An aspartate on one of the target's helices sat among the residues of the binder's CDR2 loop, which met both its charge and its backbone. The target was a bacterial N-acetylmuramoyl-L-alanine amidase domain-containing protein, and the binder was a nanobody.

Target: MIYQAGKYPVLEAILHTSATPGDWWRGKSGEDVLKAFWDWHVNDNGWRKVGYHRVVMPDGEVLHDQRYLRSLYEVGAHVAERNRGTVGICMVPVKTVDRMGEFSDFYTMAQKMAVREYLKDLKGLTDLKWVTGHNDYANKLCPGFKVKTGDWL

Starting binder: EVQLVESGGRLVRTGGSLRLSCAASGYTDGGYAMGWFRQAPGKEREVVAAITGSKRRTWYADSVKGRFTISRDNAKNTVYLQMNSLKPEDTAVYYCARRDLPDASLNAPADYDYWGQGTQVTVSS

Backbone model:
């Protein structure tokens, strides 16, 4: 099993949007995206690394570059009071998340399949029990749809 | 629990100055982007000013540029709004807000996770 900081078992994955404009991803590599997140999380906020553990590009590529992102053994910085024992998964949208909708309103089928596959792998490595959204813990749109564990595990 | 408490709102005359404070408590480790918002009766809540956790970036609404200054003291977990040259149209309830996750934009109310209960500012002629 995986423990964050040697203490907190990984039990939950939390889905996020990058909250970027729907065309923001165009022409950007995964590294370009991670550098932008670095600028916001590290340079603007002063954090050690980008707060997420994984980032999912519109083509379904799951980014895990530990120069920018946290490993599964690190506590994230993505939901206040819910960072310990959780994996932050950020999806880069193809439509601006400006309302509550359905997954397909903002994200691609490639992203849906990639996230489901990643969560299956994660459940094989952890005692993963829940898949939730940022909006389960904060009054905000992120990730732009209601996350139900049964839809993802 | 993250809690945000605004203070300093009061009645002031046109042309006057006022400083608002927002004290954050609870889960306050590290820097987080903070904003000041305001809402007049019958109007939508609007962003007034915002500042990043490291103070590297600020943002101001056009209506307050040159008159209002956002600042923060990270050792005290407090953000401030210095309001100068106050006008009657600045009359509103002022809210402090925090977002967990920054991005390129500081001015989107939907991206703010925690809100204070507000402090009333009234500018009389």
């Amino acid at each position: 099993m995986i423990y964050q900081a040697g203490k907190y078992p990984v039990l939950e994955a939390i889905l996020h949007t990058s909250a970027t404009p729907g065309d923001w991803w165009r022409g950007k590599s995964g590294e370009d995206v991670l550098k932008a997140f670095w600028d916001w999380h590290v340079n603007d906020n002063g954090w050690r690394k980008v707060g997420y553990h994984r980032v999912v590009m519109p083509d379904g590529e799951v980014l895990h570059d530990q120069r920018y992102l946290r490993s599964l053994y690190e506590v994230g910085a993505h939901v206040a009071e819910r960072n310990r024992g959780t994996v932050g998964i950020c999806m880069v949208p193809v439509k601006t998340v400006d309302r509550m909708g359905e997954f397909s309103d903002f994200y691609t089928m490639a992203q849906k399949m990639a996230v489901r596959e990643y969560l299956k792998d994660l459940k094989g490595l952890t005692d993963l029990k829940w898949v939730t959204g940022h909006n389960d813990y904060a009054n905000k749109l992120c990730p732009g749809f209601k996350v139900k564990t049964g839809d993802w595990l | 629990e993250v809690q945000l408490v605004e203070s300093g709102g009061r009645l002031v005359r046109t042309g006057g100055s006022l400083r608002l404070s927002c004290a954050a408590s609870g889960y306050t480790d590290g820097g987080y982007a903070m904003g000041w918002f305001r809402q007049a009766p019958g109007k939508e809540r609007e962003v007034v000013a915002a500042i990043t956790g490291s103070k590297r970036r600020t943002w101001y609404a056009d209506s307050v540029k040159g008159r209002f200054t956002i600042s923060r003291d990270n050792a005290k977990n407090t953000v401030y709004l210095q309001m100068n040259s106050l006008k009657p149209e600045d009359t509103a309830v002022y809210y402090c807000a925090r977002r967990d996750l920054p991005d390129a934009s500081l001015n989107a109310p939907a991206d703010y996770d925690y809100w204070g209960q507000g402090t009333q500012v009234t500018v009389s002629s």

That aspartate was Asp44, with numbering sequential along each chain rather than by an antibody scheme. Nearby, CDR1 met the target's Trp47, while CDR3 reached its Trp40 and Lys140. Every structure and binding effect here was computed, not measured. The starting binder served as the first lead.

## Mutant 1: R56M, R57I

Both CDR2 arginines formed salt bridges with target Asp44, and Arg56 also reached target Asp39 and Asn43. The swaps gave a far looser predicted binder than the current lead. No reliable pose emerged, plausibly because the acidic patch had lost its positive partners.

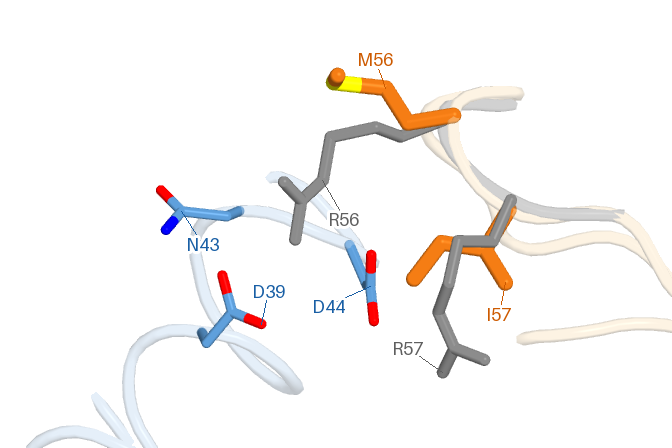
R56M and R57I laid onto the earlier pose, with old side chains gray, new ones orange, and target Asp39, Asn43 and Asp44 blue. The close-ups each come from a single predicted structure, whose polar contacts are dashed; only those that persist from model to model count as bonds in the text.

## Mutant 2: P102A, A110V

In CDR3, Pro102 rested against target Trp40, His41 and Asn45, while Ala110 grazed target Lys140 and Leu141. The variant showed greatly reduced predicted binding. Its placement was uncertain, and losing the well-packed proline seemed the likelier cause.

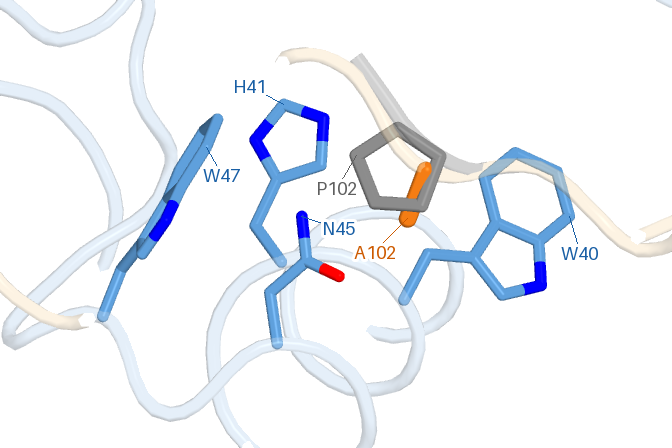
P102A beside target Trp40, His41, Asn45 and Trp47.

## Mutant 3: S54Y, R57A

CDR2's Ser54 hydrogen-bonded to the target backbone at Asn43 and Asp44, beside the binder's Arg57 salt bridge. Carrying both swaps, the binder formed a much weaker modelled interaction than the current lead. It found no dependable pose; crowding by tyrosine or the lost charge could have been responsible.

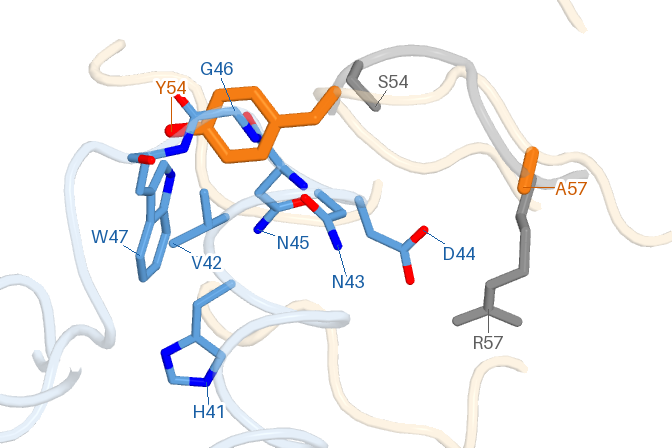
S54Y and R57A laid onto the earlier pose, along target His41 to Trp47.

## Mutant 4: Y32R, P102L

CDR1's Tyr32 leaned on target Trp47, and binder Pro102 on target Trp40, His41 and Asn45. Checked in silico, the pair looked like a large downgrade. No trustworthy pose remained to inspect, though both swaps removed a ring that had lain against a tryptophan.

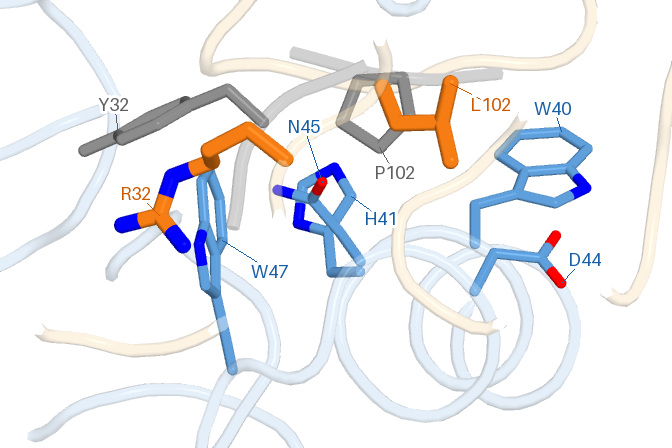
P102L and Y32R near target Trp40, His41 and Trp47.

## Mutant 5: P102S, Y112T

In CDR3, Pro102 lay against the target's Trp40 patch, whereas Tyr112 only brushed target Asn139. The resulting binder was predicted to be far looser than the current lead. It could not be placed reliably, and suspicion again fell on the missing proline.

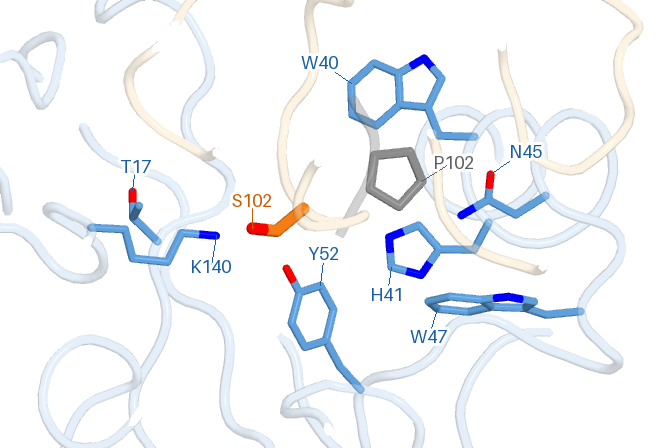
P102S laid onto the earlier pose, near target Trp40, His41 and Trp47.

## Mutant 6: S54T, D103G

Binder Ser54 bonded to the target backbone at Asn43 and Asp44, and CDR3's Asp103 lay against target Trp40. The variant showed greatly improved predicted binding and became the current lead.

Thr54 kept the hydrogen bonds and added packing against target Asn45. Gly103 hardly met Trp40, while binder Pro102 gained target Trp47 and binder Tyr27 left target Ala80. The added methyl, the removal of a carboxylate from an aromatic surface, or both may have helped.

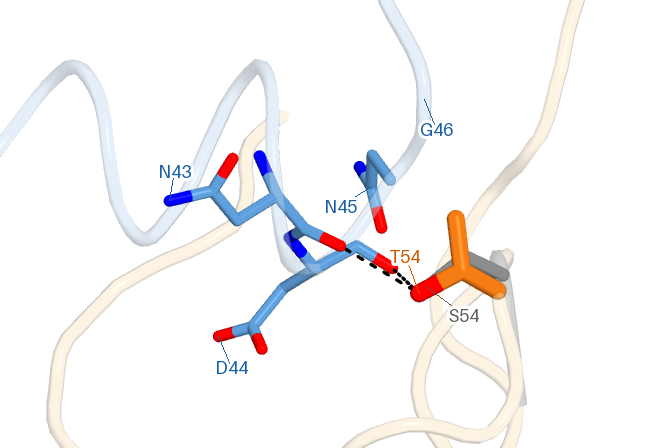
S54T beside target Asn43, Asp44, Asn45 and Gly46.

## Mutant 7: Y32D, D113E

Binder Tyr32 contacted target Trp47, and CDR3's Asp113 paired with target Lys140. With these swaps, the modelled interaction was weaker than the current lead's. Glu113 kept the salt bridge, but Asp32 merely skimmed target Asn45, and binder Gly31 and Gly53 lost backbone hydrogen bonds. The missing aromatic ring was the more likely cause.

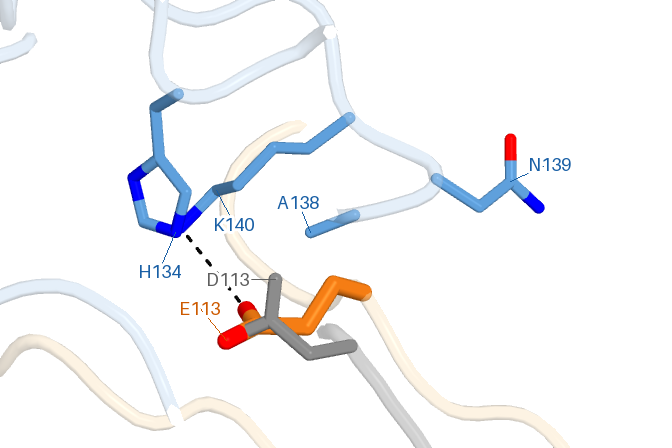
D113E near target Ala138, Asn139 and Lys140.

## Mutant 8: K55G, A104P

CDR2's Lys55 had no lasting contact, and CDR3's Ala104 touched target Trp40. In silico this looked like an upgrade, and both swaps were carried forward. Pro104 met target Thr20 as well as Trp40, while Gly55 grazed target Asp44. Proline may have broadened the packing and stiffened the loop, though glycine's share could not be separated.

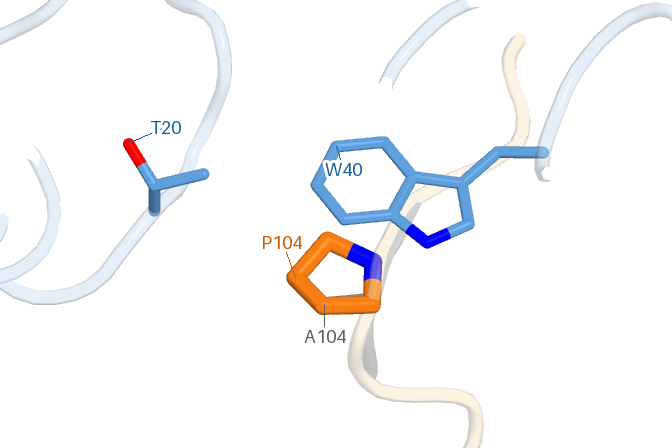
A104P with target Thr20 and Trp40.

## Mutant 9: G53F, D100S, P102D

CDR2's Gly53 bonded through its backbone to target Asp44 and Asn45. In CDR3, Asp100 held target Ala80, and Pro102 lay on the aromatic patch. The swaps produced a far looser predicted binder than the current lead.

The pose shifted, with Phe53 against target Asn45 and Ser100 bonded to target Lys140. Asp102 also paired with that lysine and hydrogen-bonded to target His16, Tyr52 and His134. These polar contacts apparently could not repay the lost packing and the cost of burying a charge.

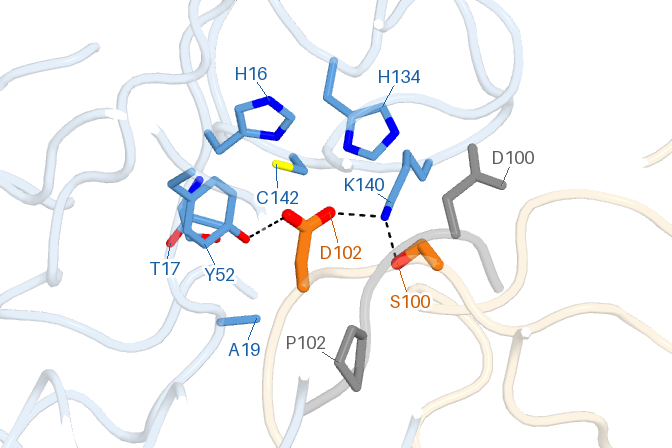
P102D and D100S near target His16, Tyr52, His134 and Lys140, with the old binder laid onto the new pose.

## Mutant 10: R56K, G103A

Binder Arg56 bridged target Asp39 and Asp44, and binder Gly103 just reached target Trp40. The variant showed sharply reduced predicted binding. Lys56 held no stable contact, binder Thr54 lost its bond to target Asn43, and Ala103 made only glancing contacts. Lysine may have been a poor substitute for arginine's broad, forked tip, or the loop may have needed glycine's flexibility.

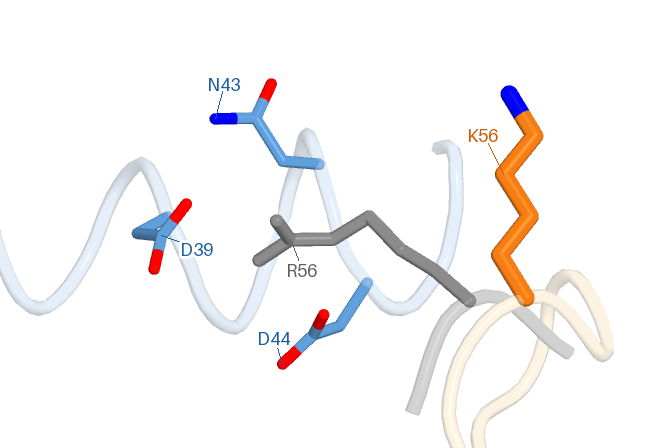
R56K near target Asp39, Asn43 and Asp44.

## Mutant 11: G31R, T52S, Y112L

The binder's Gly31 backbone bonded to target Asn45 and Trp47, its Thr52 held target Asp44, and its Tyr112 brushed target Asn139. Carrying all three swaps, it formed a weaker computed interaction than the current lead. Ser52 preserved threonine's contacts and Leu112 stayed peripheral, but Arg31 lost the Asn45 bonds and binder Thr54 let go of target Asn43. A disturbed backbone fit seemed likely.

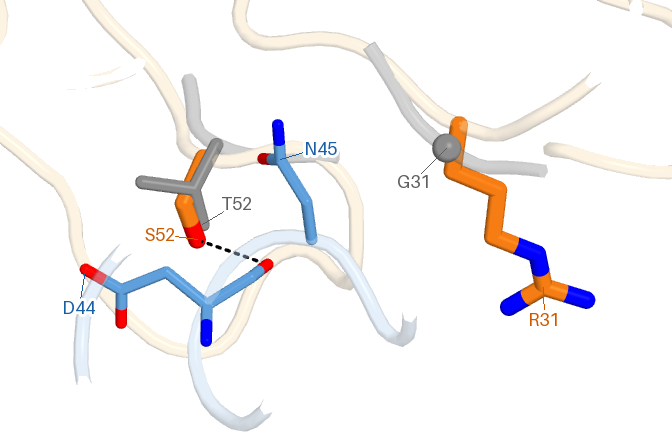
G31R and T52S beside target Asp44 and Asn45.

## Mutant 12: G30R, L101D, P104A

CDR1's Gly30 had no regular partner. In CDR3, Leu101 nestled among target His16, Trp47, Tyr52, His78 and His134, and Pro104 met target Thr20 and Trp40. The computed check indicated an upgrade, making this the current lead.

Arg30 lay against target Trp47 and Ala77, Asp101 formed a salt bridge with target Lys140, and Ala104 retained Trp40. Binder Tyr27 gained packing on target Ala80 and Glu81, although some contacts elsewhere lapsed. Together, the gains apparently outweighed giving up leucine's pocket.

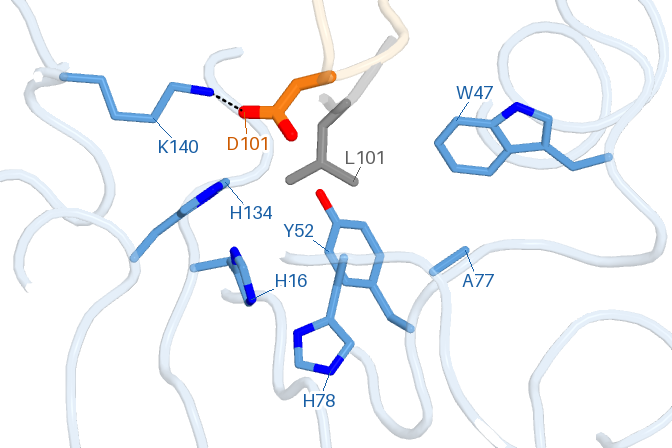
L101D among target His16, Trp47, Tyr52, His78, His134 and Lys140.

## Mutant 13: R30I, G53Y, S105G

Binder Arg30 covered target Trp47 and Ala77, binder Gly53 bonded to target Asp44 and Asn45, and CDR3's Ser105 had no consistent contact. The mutant was predicted to bind far more loosely than the current lead. Ile30 kept only Trp47, and Tyr53 traded its Asn45 bond for packing. The binder's Tyr32, Thr52 and Thr54 each lost a contact, suggesting that tyrosine's bulk displaced its neighbours.

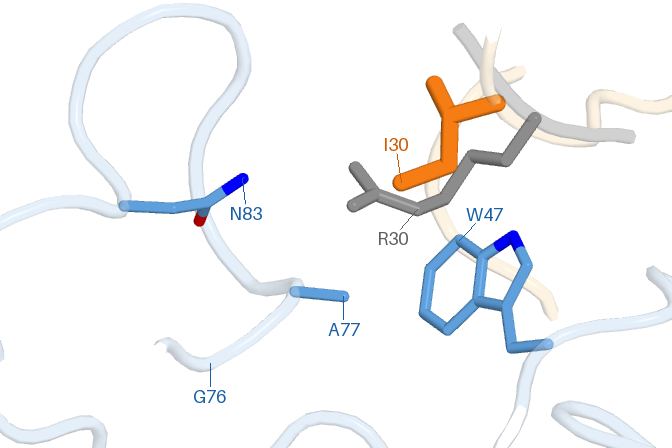
R30I near target Trp47, Gly76, Ala77 and Asn83.

## Mutant 14: T54K, R56N

Binder Thr54 gripped the target backbone at Asn43 and Asp44, while binder Arg56 by now only rested against Asn43. The variant showed reduced predicted binding. Asn56 hydrogen-bonded to Asp44, and Lys54 reached target Gly46 but lacked threonine's side-chain bond to Asp44. Losing that hydroxyl may have cost more than the new contacts returned.

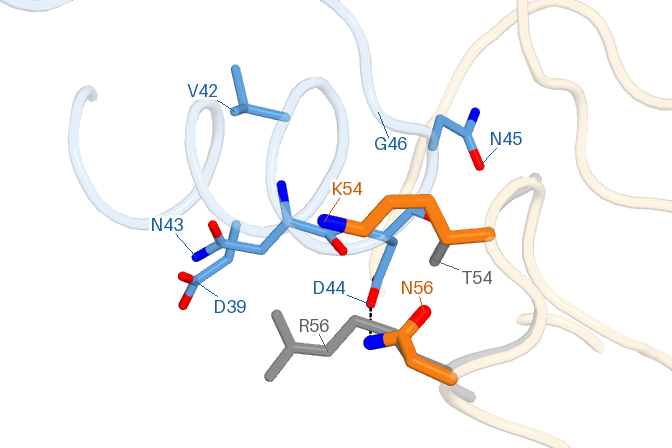
T54K and R56N near target Asn43, Asp44 and Gly46.

## Mutant 15: G53N, R57H

In CDR2, Gly53 bonded to target Asp44 and Asn45, and Arg57 paired with Asp44's charge. With both swaps, the modelled interaction was far weaker than the current lead's. His57 offered a hydrogen bond in place of the salt bridge. Asn53 still met both target residues, but CDR1 lost contacts with target Trp47, Ala77 and Ala80. Lost charge, crowding or both could have contributed.

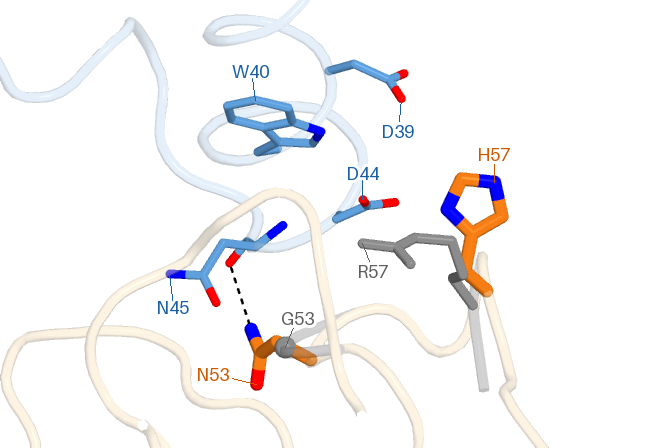
G53N and R57H beside target Asp39, Trp40, Asp44 and Asn45.

## Mutant 16: R30Y, P102A

Binder Arg30 touched target Trp47 and Ala77, and binder Pro102 touched target Trp40, His41 and Trp47. Checked in silico, this looked like a steep downgrade. Tyr30 lost Ala77 and Ala102 lost Trp47. New CDR3 contacts with target Ala80 and Lys140 apparently did not offset the thinner packing.

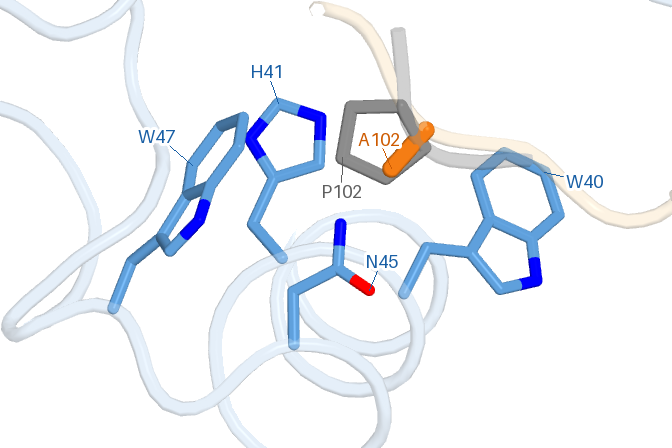
P102A with target Trp40, His41, Asn45 and Trp47.

## Mutant 17: R30K, T54D, D101S

The binder's Arg30 lay on target Trp47 and Ala77, its Thr54 held the target backbone around Asp44, and its Asp101 paired with target Lys140. The swaps yielded a far looser predicted binder than the current lead. No credible pose was available to explain this, although Asp54 might have been repelled by target Asp44.

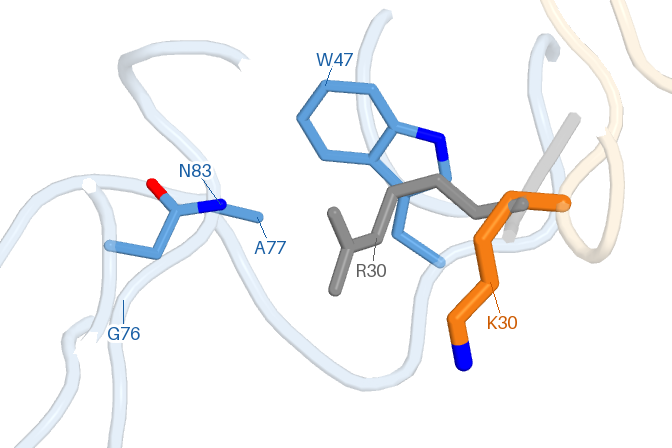
R30K laid onto the earlier pose, near target Trp47 and Ala77.

## What the predictions favored

Mutant 12 was the best of the series, with far better predicted binding than the start. It carried G30R, S54T, K55G, L101D and D103G, with position 104 back at alanine.

Final binder: EVQLVESGGRLVRTGGSLRLSCAASGYTDRGYAMGWFRQAPGKEREVVAAITGTGRRTWYADSVKGRFTISRDNAKNTVYLQMNSLKPEDTAVYYCARRDDPGASLNAPADYDYWGQGTQVTVSS

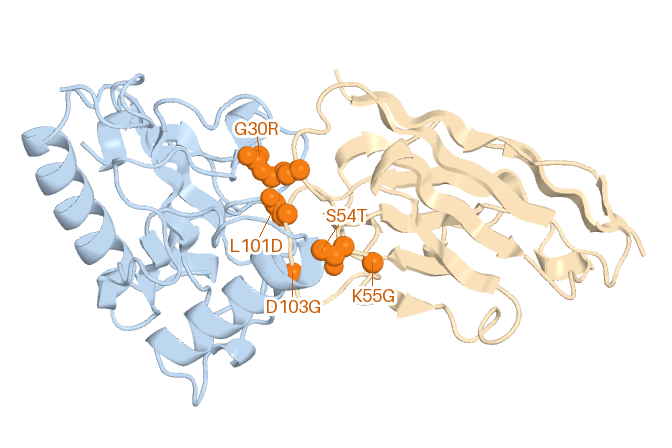
The final complex, with the target pale blue, the binder pale orange, and side chains that differ from the start as orange spheres.

Every mutant combined swaps, so preferences at single positions remained inferences. Around target Asp44, the predictions favored a CDR2 with small hydroxyl side chains at 52 and 54, glycine at 53, and arginines at 56 and 57. The target's aromatic patch of Trp40, His41 and Trp47 was best matched by binder Pro102, Tyr32 and Arg30, with glycines at 31 and 103 and a compact alanine or proline at 104. Binder Asp101 and Asp113 supplied negative charge for target Lys140, and binder Tyr27 covered target Ala80 and Glu81.

The predictions disfavored mutants that replaced the binder's Pro102, added a side chain at 53, put a bulky or charged residue at 54, or charged position 32. They also went against those that replaced the arginines at 30, 56 or 57, even where lysine preserved the charge.